# Side-chain swaps in an antibody against a helix-turn-helix protein

The target is a bacterial helix-turn-helix domain-containing protein: MTERKIALSIEEAADYTGIGRNTLRKLVEWRKLPVLKVGRKVLIKTDILEKFMEANEGRDLRDKGNVKAVTRNVAT

The starting antibody Fv has a heavy chain (HC) and a light chain (LC), each numbered sequentially: VH: QVQLVQSGAEVKKPGASVKVSCKASGYTFTTHLMHWVRQAPGQGLEWMGRIFPDDGDTKYAPRLQDRVTMTRDTSTSTVYMELSSLRSEDTAVYYCARMAFFTLTYWGQGTTVTVSS VL: DVVMTQSPLSLPVTLGQPASISCKSSQSLSEGFSAFGLNWFQQRPGQSPRRLIYWASRRASGVPDRFSGSGSGTDFTLKISRVEAEDVGVYYCMQNLKGLVTFGQGTRLEIK

The two are predicted to dock like this:
Amino acid sequence: MTERKIALSIEEAADYTGIGRNTLRKLVEWRKLPVLKVGRKVLIKTDILEKFMEANEGRDLRDKGNVKAVTRNVAT
Amino acid sequence: QVQLVQSGAEVKKPGASVKVSCKASGYTFTTHLMHWVRQAPGQGLEWMGRIFPDDGDTKYAPRLQDRVTMTRDTSTSTVYMELSSLRSEDTAVYYCARMAFFTLTYWGQGTTVTVSS
Amino acid sequence: DVVMTQSPLSLPVTLGQPASISCKSSQSLSEGFSAFGLNWFQQRPGQSPRRLIYWASRRASGVPDRFSGSGSGTDFTLKISRVEAEDVGVYYCMQNLKGLVTFGQGTRLEIK
């Protein structure tokens, strides 16, 4: 039985995706990548991370204006 | 038009060190981590390690961690891999490869390192 | 370390016939994501490896649709529906789980 993680720390997400830790922190700061806060911890849900990476494949993630944000609200 | 261009072939004696460079262009160098992978003649691919160019953080394959050092120079968008205490079994083609989105998206042309007496 | 085991290691195929390559991991690759950290690479003679399949089943840009990937957990498969002469080369599976990368031994595809 493999345990499935629902949320990743910044460091886990960096190792898993190949995106630098500082780049991930900037994406969170720019509100391009929504997070969960649990006390002092910042966590990224895995489904959000997949959506972000699909939306931004091929984009320069350090170019704030070119990065597509992922939002939790998909309503009109 | 991401490009990874590696330094030229090297011939070394056992016990020496080799330092291979990989210059990146076509993307923001510090955004994605860089891997090094080697391939001995007629053999498969062996992962050596990776470096995050933004802060220089490294992780090495356990079999090599005592002998490998990876560095980068952000002003030249270049990653380096240095392997010390060379042995004949270190004869291989050495590749840099950029990792993004769970996979190695672009590969350098390879650098042949030959270790012989 | 996660060990990746490919079979067969040598795969002679008649032109136009299907080919199938197995990759088995010593640990499950289905942690934390719906997409898998399993990749396939093609290395043509004398060339650097190139990305073929990522996330277990997604074709990279420029890869013909005769290539497909499937599998989950510990068992993964690369299929070529109709082998062409340009498909000659060595095929590697690769996993990336929590920053460590390991490759299968490679499968040499040849036209017989």

All complexes here are modelled, and all binding outcomes are predicted rather than measured.

## Trial 1: HC Thr28Gln, Phe52Ile and Thr105Asp

In the starting design, the first parent, HC Thr28 hydrogen-bonds to target Asp60 and touches Arg62. HC Phe52 lies against target Ala14 and Gly20, while HC Thr105 has no steady contact.

Computed binding goes up sharply, and this variant becomes the parent. HC Ile52 now meets target Arg21, HC Gln28 keeps only Arg62, and HC Asp105 finds no partner. Isoleucine may fit its site better, but the swaps cannot be credited separately.

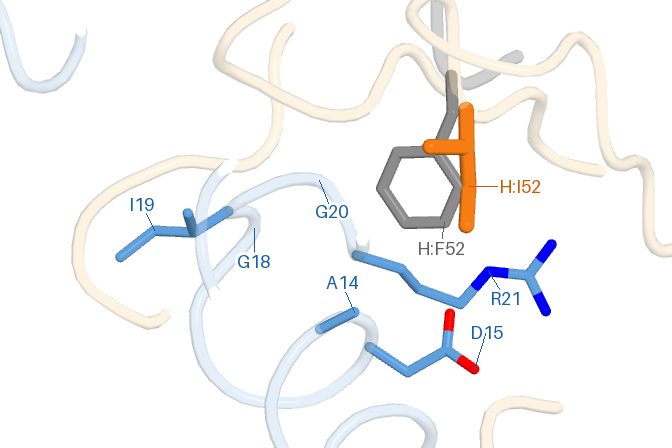
HC Phe52Ile, with the old side chain gray, the new one orange and target residues, including Ala14, Gly20 and Arg21, blue. These views use one predicted model apiece and draw its polar contacts as dashes; the text counts only contacts that most of the models share.

## Trial 2: HC Ala100Gly

HC Ala100, in CDR-H3, only grazes target Thr17 and Gly18.

The modelled interaction gets weaker, so the parent stays. Glycine brushes Thr17 alone. So small a contact change explains little, though removing the methyl group may loosen the loop.

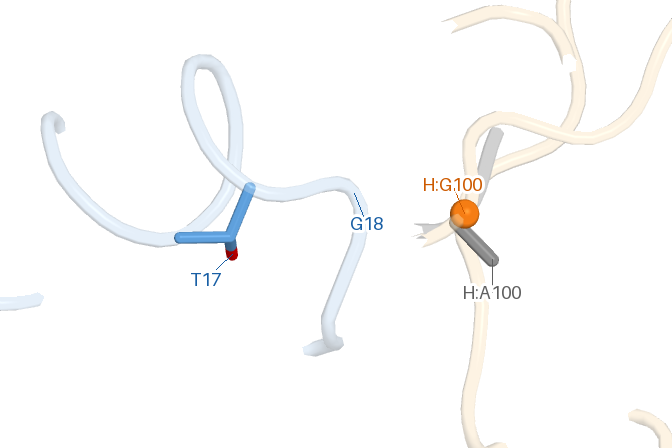
HC Ala100Gly beside target Thr17 and Gly18.

## Trial 3: HC Phe101Ile

HC Phe101 rests against target Met53, Asn56 and Glu57, and shares a backbone hydrogen bond with Thr17.

Computed binding goes down steeply. The antibody shifts, HC Ile101 retains only Met53, and HC His32 loses its hydrogen bond to target Gly18. A shorter, branched side chain probably cannot cover the surface that seats the ring.

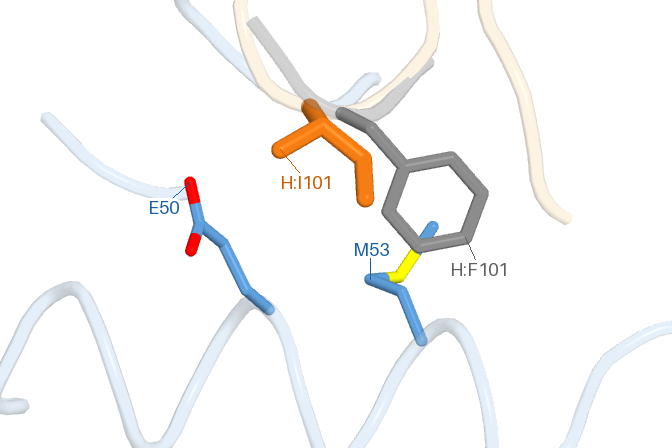
HC Phe101Ile near target Glu50 and Met53, with the old binder overlaid on the new pose.

## Trial 4: HC Gln28Thr and Thr31Val

Both residues touch target Arg62. HC Thr31 also contacts target Leu61 and bonds backbone to backbone with Gly20.

The modelled interaction gets stronger, and both swaps carry forward. HC Thr28 regains its hydrogen bond to target Asp60, while HC Val31 keeps the existing contacts. Trading a hydroxyl for a methyl may suit nonpolar Leu61, although either swap could account for the gain.

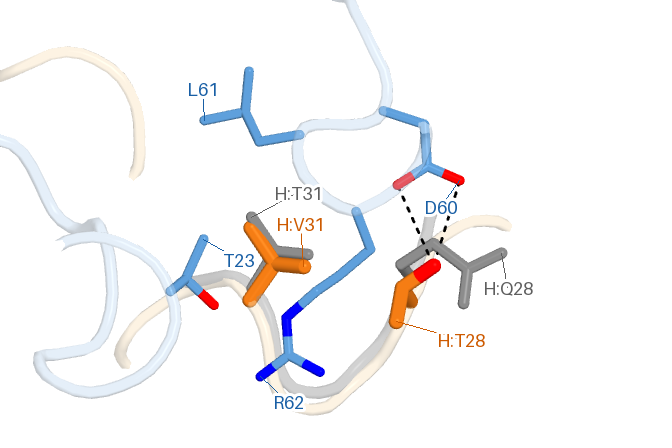
HC Thr31Val and Gln28Thr with target Thr23, Asp60, Leu61 and Arg62.

## Trial 5: HC Phe101Val and LC Leu97Val

In this parent, HC Phe101 spans target Met53, Asn56, Glu57 and Gly58. LC Leu97 just reaches target Tyr16.

The pair sends computed binding far down. LC Val97 settles against Tyr16, but HC Val101 keeps only its backbone bond to target Thr17. As in trial 3, the missing ring is the likely cause.

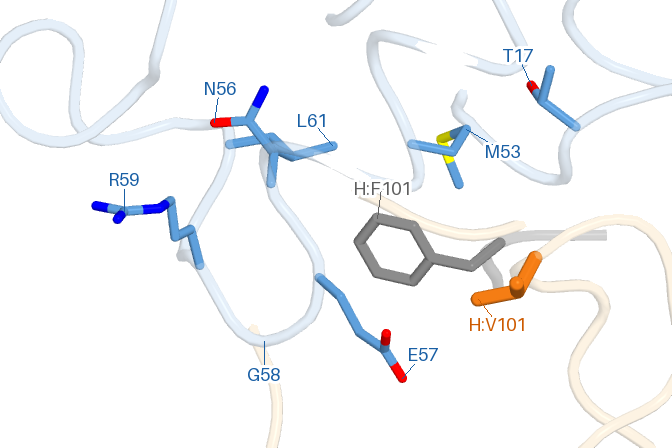
HC Phe101Val with target Thr17, Met53, Asn56, Glu57 and Gly58.

## Trial 6: HC Val31Met and Phe102Pro

HC Val31 sits against target Leu61 and Arg62. HC Phe102 contacts target Tyr16, Thr17 and Met53, with a backbone hydrogen bond to Thr17.

The modelled interaction gets much weaker. The antibody cannot be placed reliably, so its new contacts are unknown. Proline restricts the backbone and lacks an amide hydrogen, which could disrupt CDR-H3, though the longer methionine may contribute.

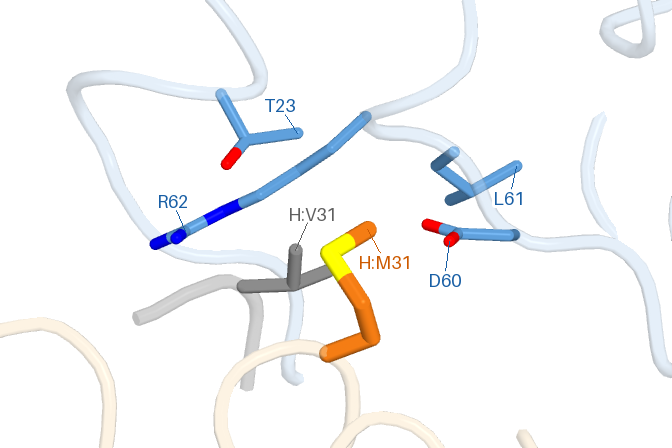
HC Val31Met with target Thr23, Asp60, Leu61 and Arg62.

## Trial 7: HC Arg50Asn

HC Arg50, in CDR-H2, forms a salt bridge with target Asp15.

Computed binding goes down. Asparagine makes no lasting contact with the target. It is neutral and probably too short to reach Asp15, which suggests that the charge pair matters.

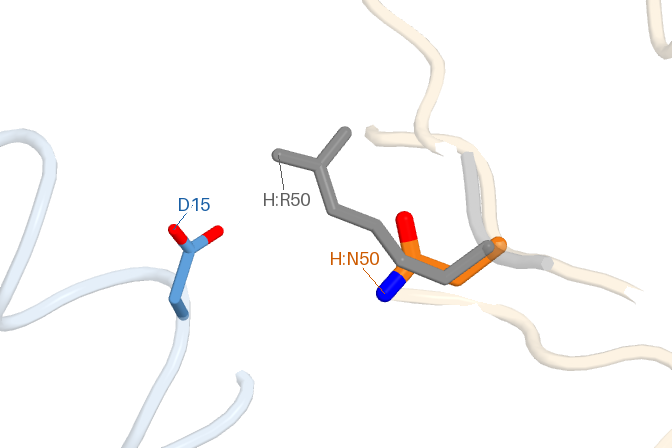
HC Arg50Asn beside target Asp15.

## Trial 8: LC Phe33Leu

LC Phe33, in CDR-L1, covers target Leu8, Tyr16, Thr46, Leu49 and Glu50.

The modelled interaction is about the same, and the parent is kept. Leucine touches only Leu8 and Tyr16, so hydrophobic contact with those residues may supply much of what this position offers.

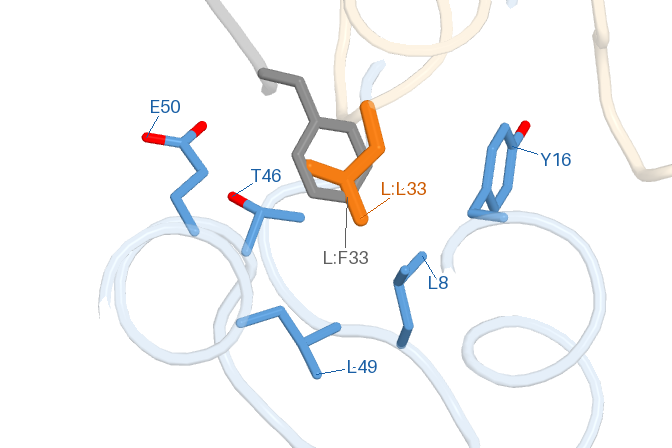
LC Phe33Leu among target Leu8, Tyr16, Thr46, Leu49 and Glu50.

## Trial 9: HC Ile52Gln and LC Trp55Lys

HC Ile52 leans on target Arg21, and LC Trp55 lies over target Met53 and Glu54.

Together the swaps weaken the modelled interaction. HC Gln52 adds hydrogen bonds to Arg21, and LC Lys55 forms a salt bridge with Glu54 but leaves Met53. Polar groups must shed water to pair up, so the new bonds may not repay the lost tryptophan packing. Neither swap is tested alone.

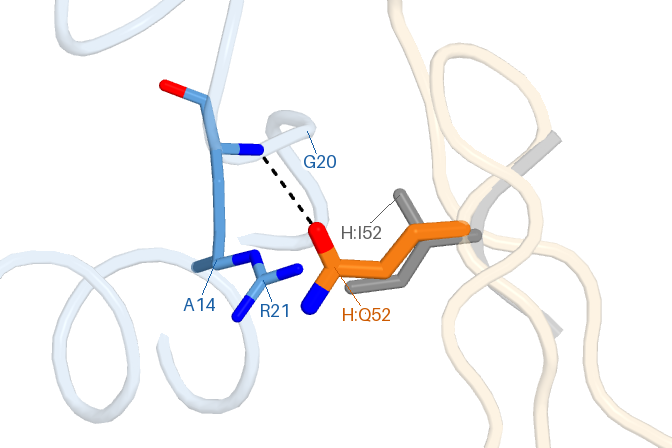
HC Ile52Gln with target Ala14, Gly20 and Arg21.

## Trial 10: LC Lys98His

LC Lys98, in CDR-L3, hydrogen-bonds through its backbone to target Tyr16.

Computed binding holds roughly level, and lysine stays. Histidine instead contacts target Arg4, Lys5 and Leu8, bonding to the Lys5 backbone, while HC Thr28 loses its bond to target Asp60. The gains and losses may cancel.

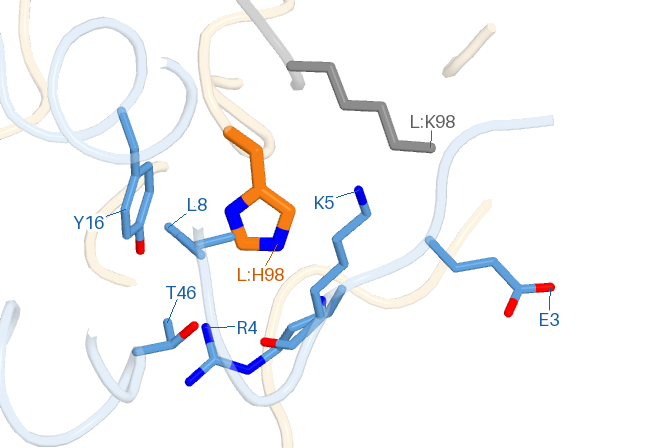
LC Lys98His near target Arg4, Lys5, Leu8 and Tyr16.

## Trial 11: HC Phe101Met, LC Arg58Tyr and LC Lys98Phe

HC Phe101 covers target Met53 and Asn56 through Gly58. LC Arg58 forms a salt bridge with target Glu54, and LC Lys98 bonds to target Tyr16.

A much weaker modelled interaction results. HC Met101 keeps Thr17, Met53 and Glu57 but misses Asn56 and Gly58. LC Tyr58 scarcely reaches Glu54, and LC Phe98 has no steady partner. Losing the HC ring again looks costly, though the lost polar bonds may share the blame.

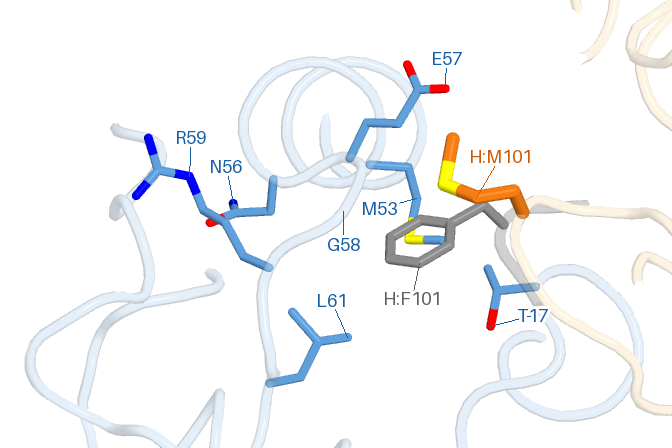
HC Phe101Met with target Thr17, Met53, Asn56, Glu57 and Gly58.

## Trial 12: LC Gly32Tyr

LC Gly32, in CDR-L1, offers only a backbone hydrogen bond to target Thr46.

Computed binding goes up, making this variant the parent. Tyrosine keeps that bond, adds another from its backbone to target Arg4, and lies against Lys5 and Tyr16. The ring probably helps by covering surface that glycine leaves open.

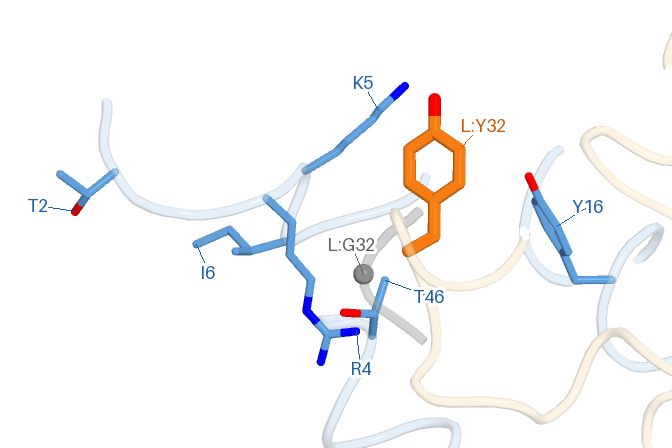
LC Gly32Tyr among target Arg4, Lys5, Tyr16 and Thr46.

## Trial 13: LC Tyr32Phe

This swap removes the hydroxyl from LC Tyr32, the residue now touching target Arg4, Lys5, Tyr16 and Thr46.

The modelled interaction hardly changes, so tyrosine remains. Phenylalanine keeps the Lys5 contact and the backbone bond to Thr46. A ring against Lys5 appears sufficient, with the hydroxyl and the other contacts dispensable.

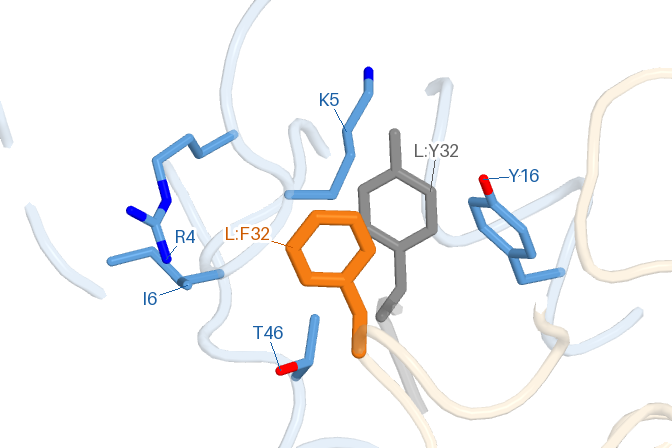
LC Tyr32Phe among target Arg4, Lys5, Tyr16 and Thr46.

## Trial 14: HC Leu33Asp, Ile52Thr and Met99Phe

HC Leu33 contacts target Gly18 and Ile19, sharing a backbone bond with Gly18. HC Ile52 touches target Arg21, and HC Met99 touches Gly18.

With these swaps, computed binding goes down. HC Asp33 keeps Gly18 but loses Ile19, HC Thr52 merely skims target Gly20, and HC Phe99 adds target Thr17. HC Asp57 also loses its salt bridge to Arg21. That loss, or a charge in a nonpolar site, could be responsible.

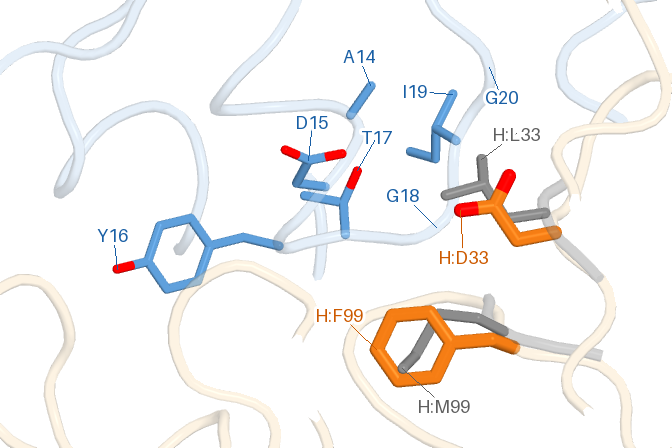
HC Leu33Asp and Met99Phe along target Ala14 through Gly20.

## Trial 15: LC Phe33Lys

LC Phe33 occupies the patch formed by target Leu8, Tyr16, Thr46, Leu49 and Glu50.

The modelled interaction gets weaker. Lysine finds no stable contact, and neighbouring LC Tyr32 lets go of target Lys5 and Thr46. Since leucine is tolerated here, the likely problem is placing a charge on a largely hydrophobic surface.

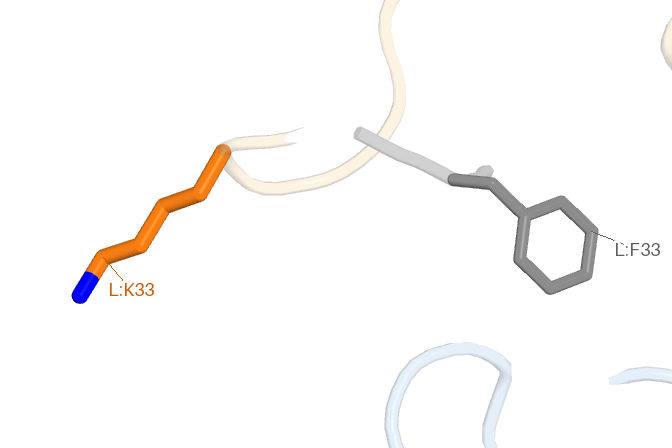
LC Phe33Lys, with the old binder overlaid on the new pose and no target residue near enough to draw.

## Trial 16: HC Val31Ser and LC Phe33Ile

HC Val31 contacts target Leu61 and Arg62, while LC Phe33 fills the patch around target Leu8 and Leu49.

Computed binding goes down by a wide margin. HC Ser31 loses Leu61, and LC Ile33 loses only Leu49. Leucine gives up Leu49 without evident cost in trial 8, so suspicion falls on the small, polar serine, although isoleucine's different branching may also matter.

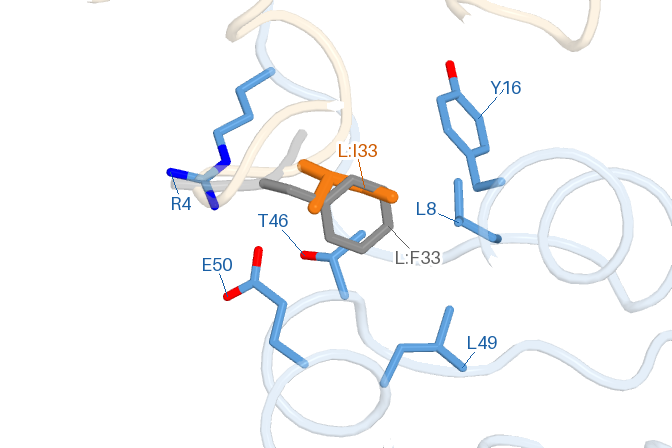
LC Phe33Ile among target Leu8, Tyr16, Thr46, Leu49 and Glu50.

## Trial 17: LC Phe36Met and Asn96Val

LC Phe36 lies along a target helix at Glu50, Met53 and Glu54. LC Asn96 hydrogen-bonds to the backbone of target Tyr16.

Computed binding is essentially unchanged, and neither swap is kept. LC Met36 reaches the same helix residues, while LC Val96 trades the bond for packing against Tyr16. Both sites seem to accept other nonpolar shapes, at least in combination.

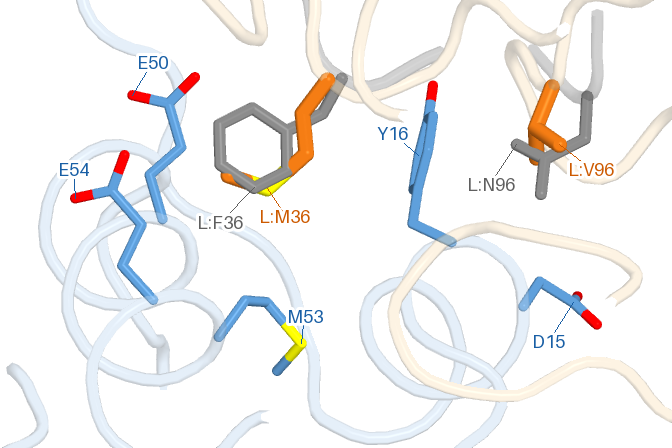
LC Phe36Met and Asn96Val with target Tyr16, Glu50, Met53 and Glu54.

## Trial 18: HC Val31Ile and Phe102Met

HC Val31 meets target Leu61 and Arg62, and HC Phe102 rests on target Tyr16, Thr17 and Met53.

The modelled interaction stays about as strong, leaving the parent in place. HC Ile31 adds target Thr23. HC Met102 keeps Tyr16, Met53 and the backbone bond to Thr17. Set beside trial 6, this suggests that HC position 102 needs hydrophobic bulk and an ordinary backbone more than an aromatic ring.

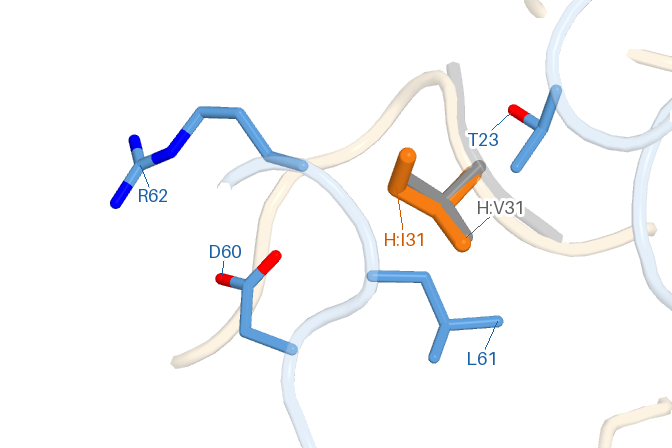
HC Val31Ile with target Thr23, Asp60, Leu61 and Arg62.

## The design with HC Thr31Val, Phe52Ile, Thr105Asp and LC Gly32Tyr

The best design overall comes from trial 12. Its modelled interaction is far stronger than that of the start, and its interface is predicted with confidence.

Its sequence is: VH: QVQLVQSGAEVKKPGASVKVSCKASGYTFTVHLMHWVRQAPGQGLEWMGRIIPDDGDTKYAPRLQDRVTMTRDTSTSTVYMELSSLRSEDTAVYYCARMAFFTLDYWGQGTTVTVSS VL: DVVMTQSPLSLPVTLGQPASISCKSSQSLSEYFSAFGLNWFQQRPGQSPRRLIYWASRRASGVPDRFSGSGSGTDFTLKISRVEAEDVGVYYCMQNLKGLVTFGQGTRLEIK

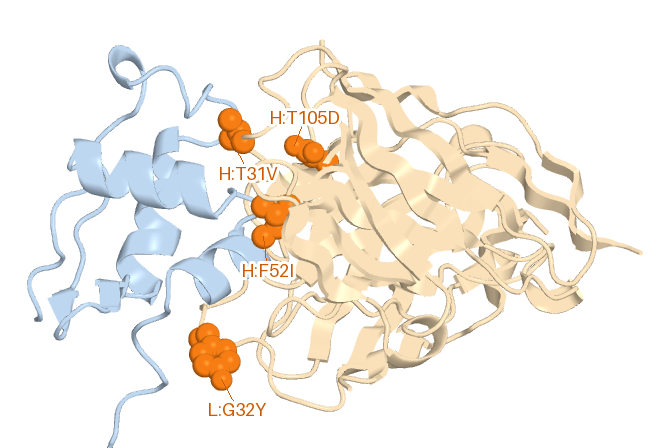
The final complex, with the target pale blue, the binder pale orange and side chains that differ from the start as orange spheres.

## What this target wants from a binder

The predictions favor hydrophobic side chains arranged around backbone hydrogen bonds to target Thr17, Gly18 and Gly20. The clearest preference is for phenylalanine at HC 101, against target Met53 and Asn56 through Gly58. They also favor an aromatic ring at LC 32 beside target Lys5, and phenylalanine or leucine at LC 33 against target Leu8 and Tyr16. Among charged residues, HC Arg50 is preferred opposite target Asp15.

Combined swaps give less certain support to valine or isoleucine at HC 31, phenylalanine or methionine at HC 102, and keeping HC Leu33, HC Ile52 and LC Trp55.

The predictions argue against aliphatic replacements at HC 101, glycine at HC 100, lysine at LC 33 and, more tentatively, proline at HC 102 and serine at HC 31. Exchanging nonpolar packing for polar groups tends to lower computed binding, even when new hydrogen bonds or salt bridges appear.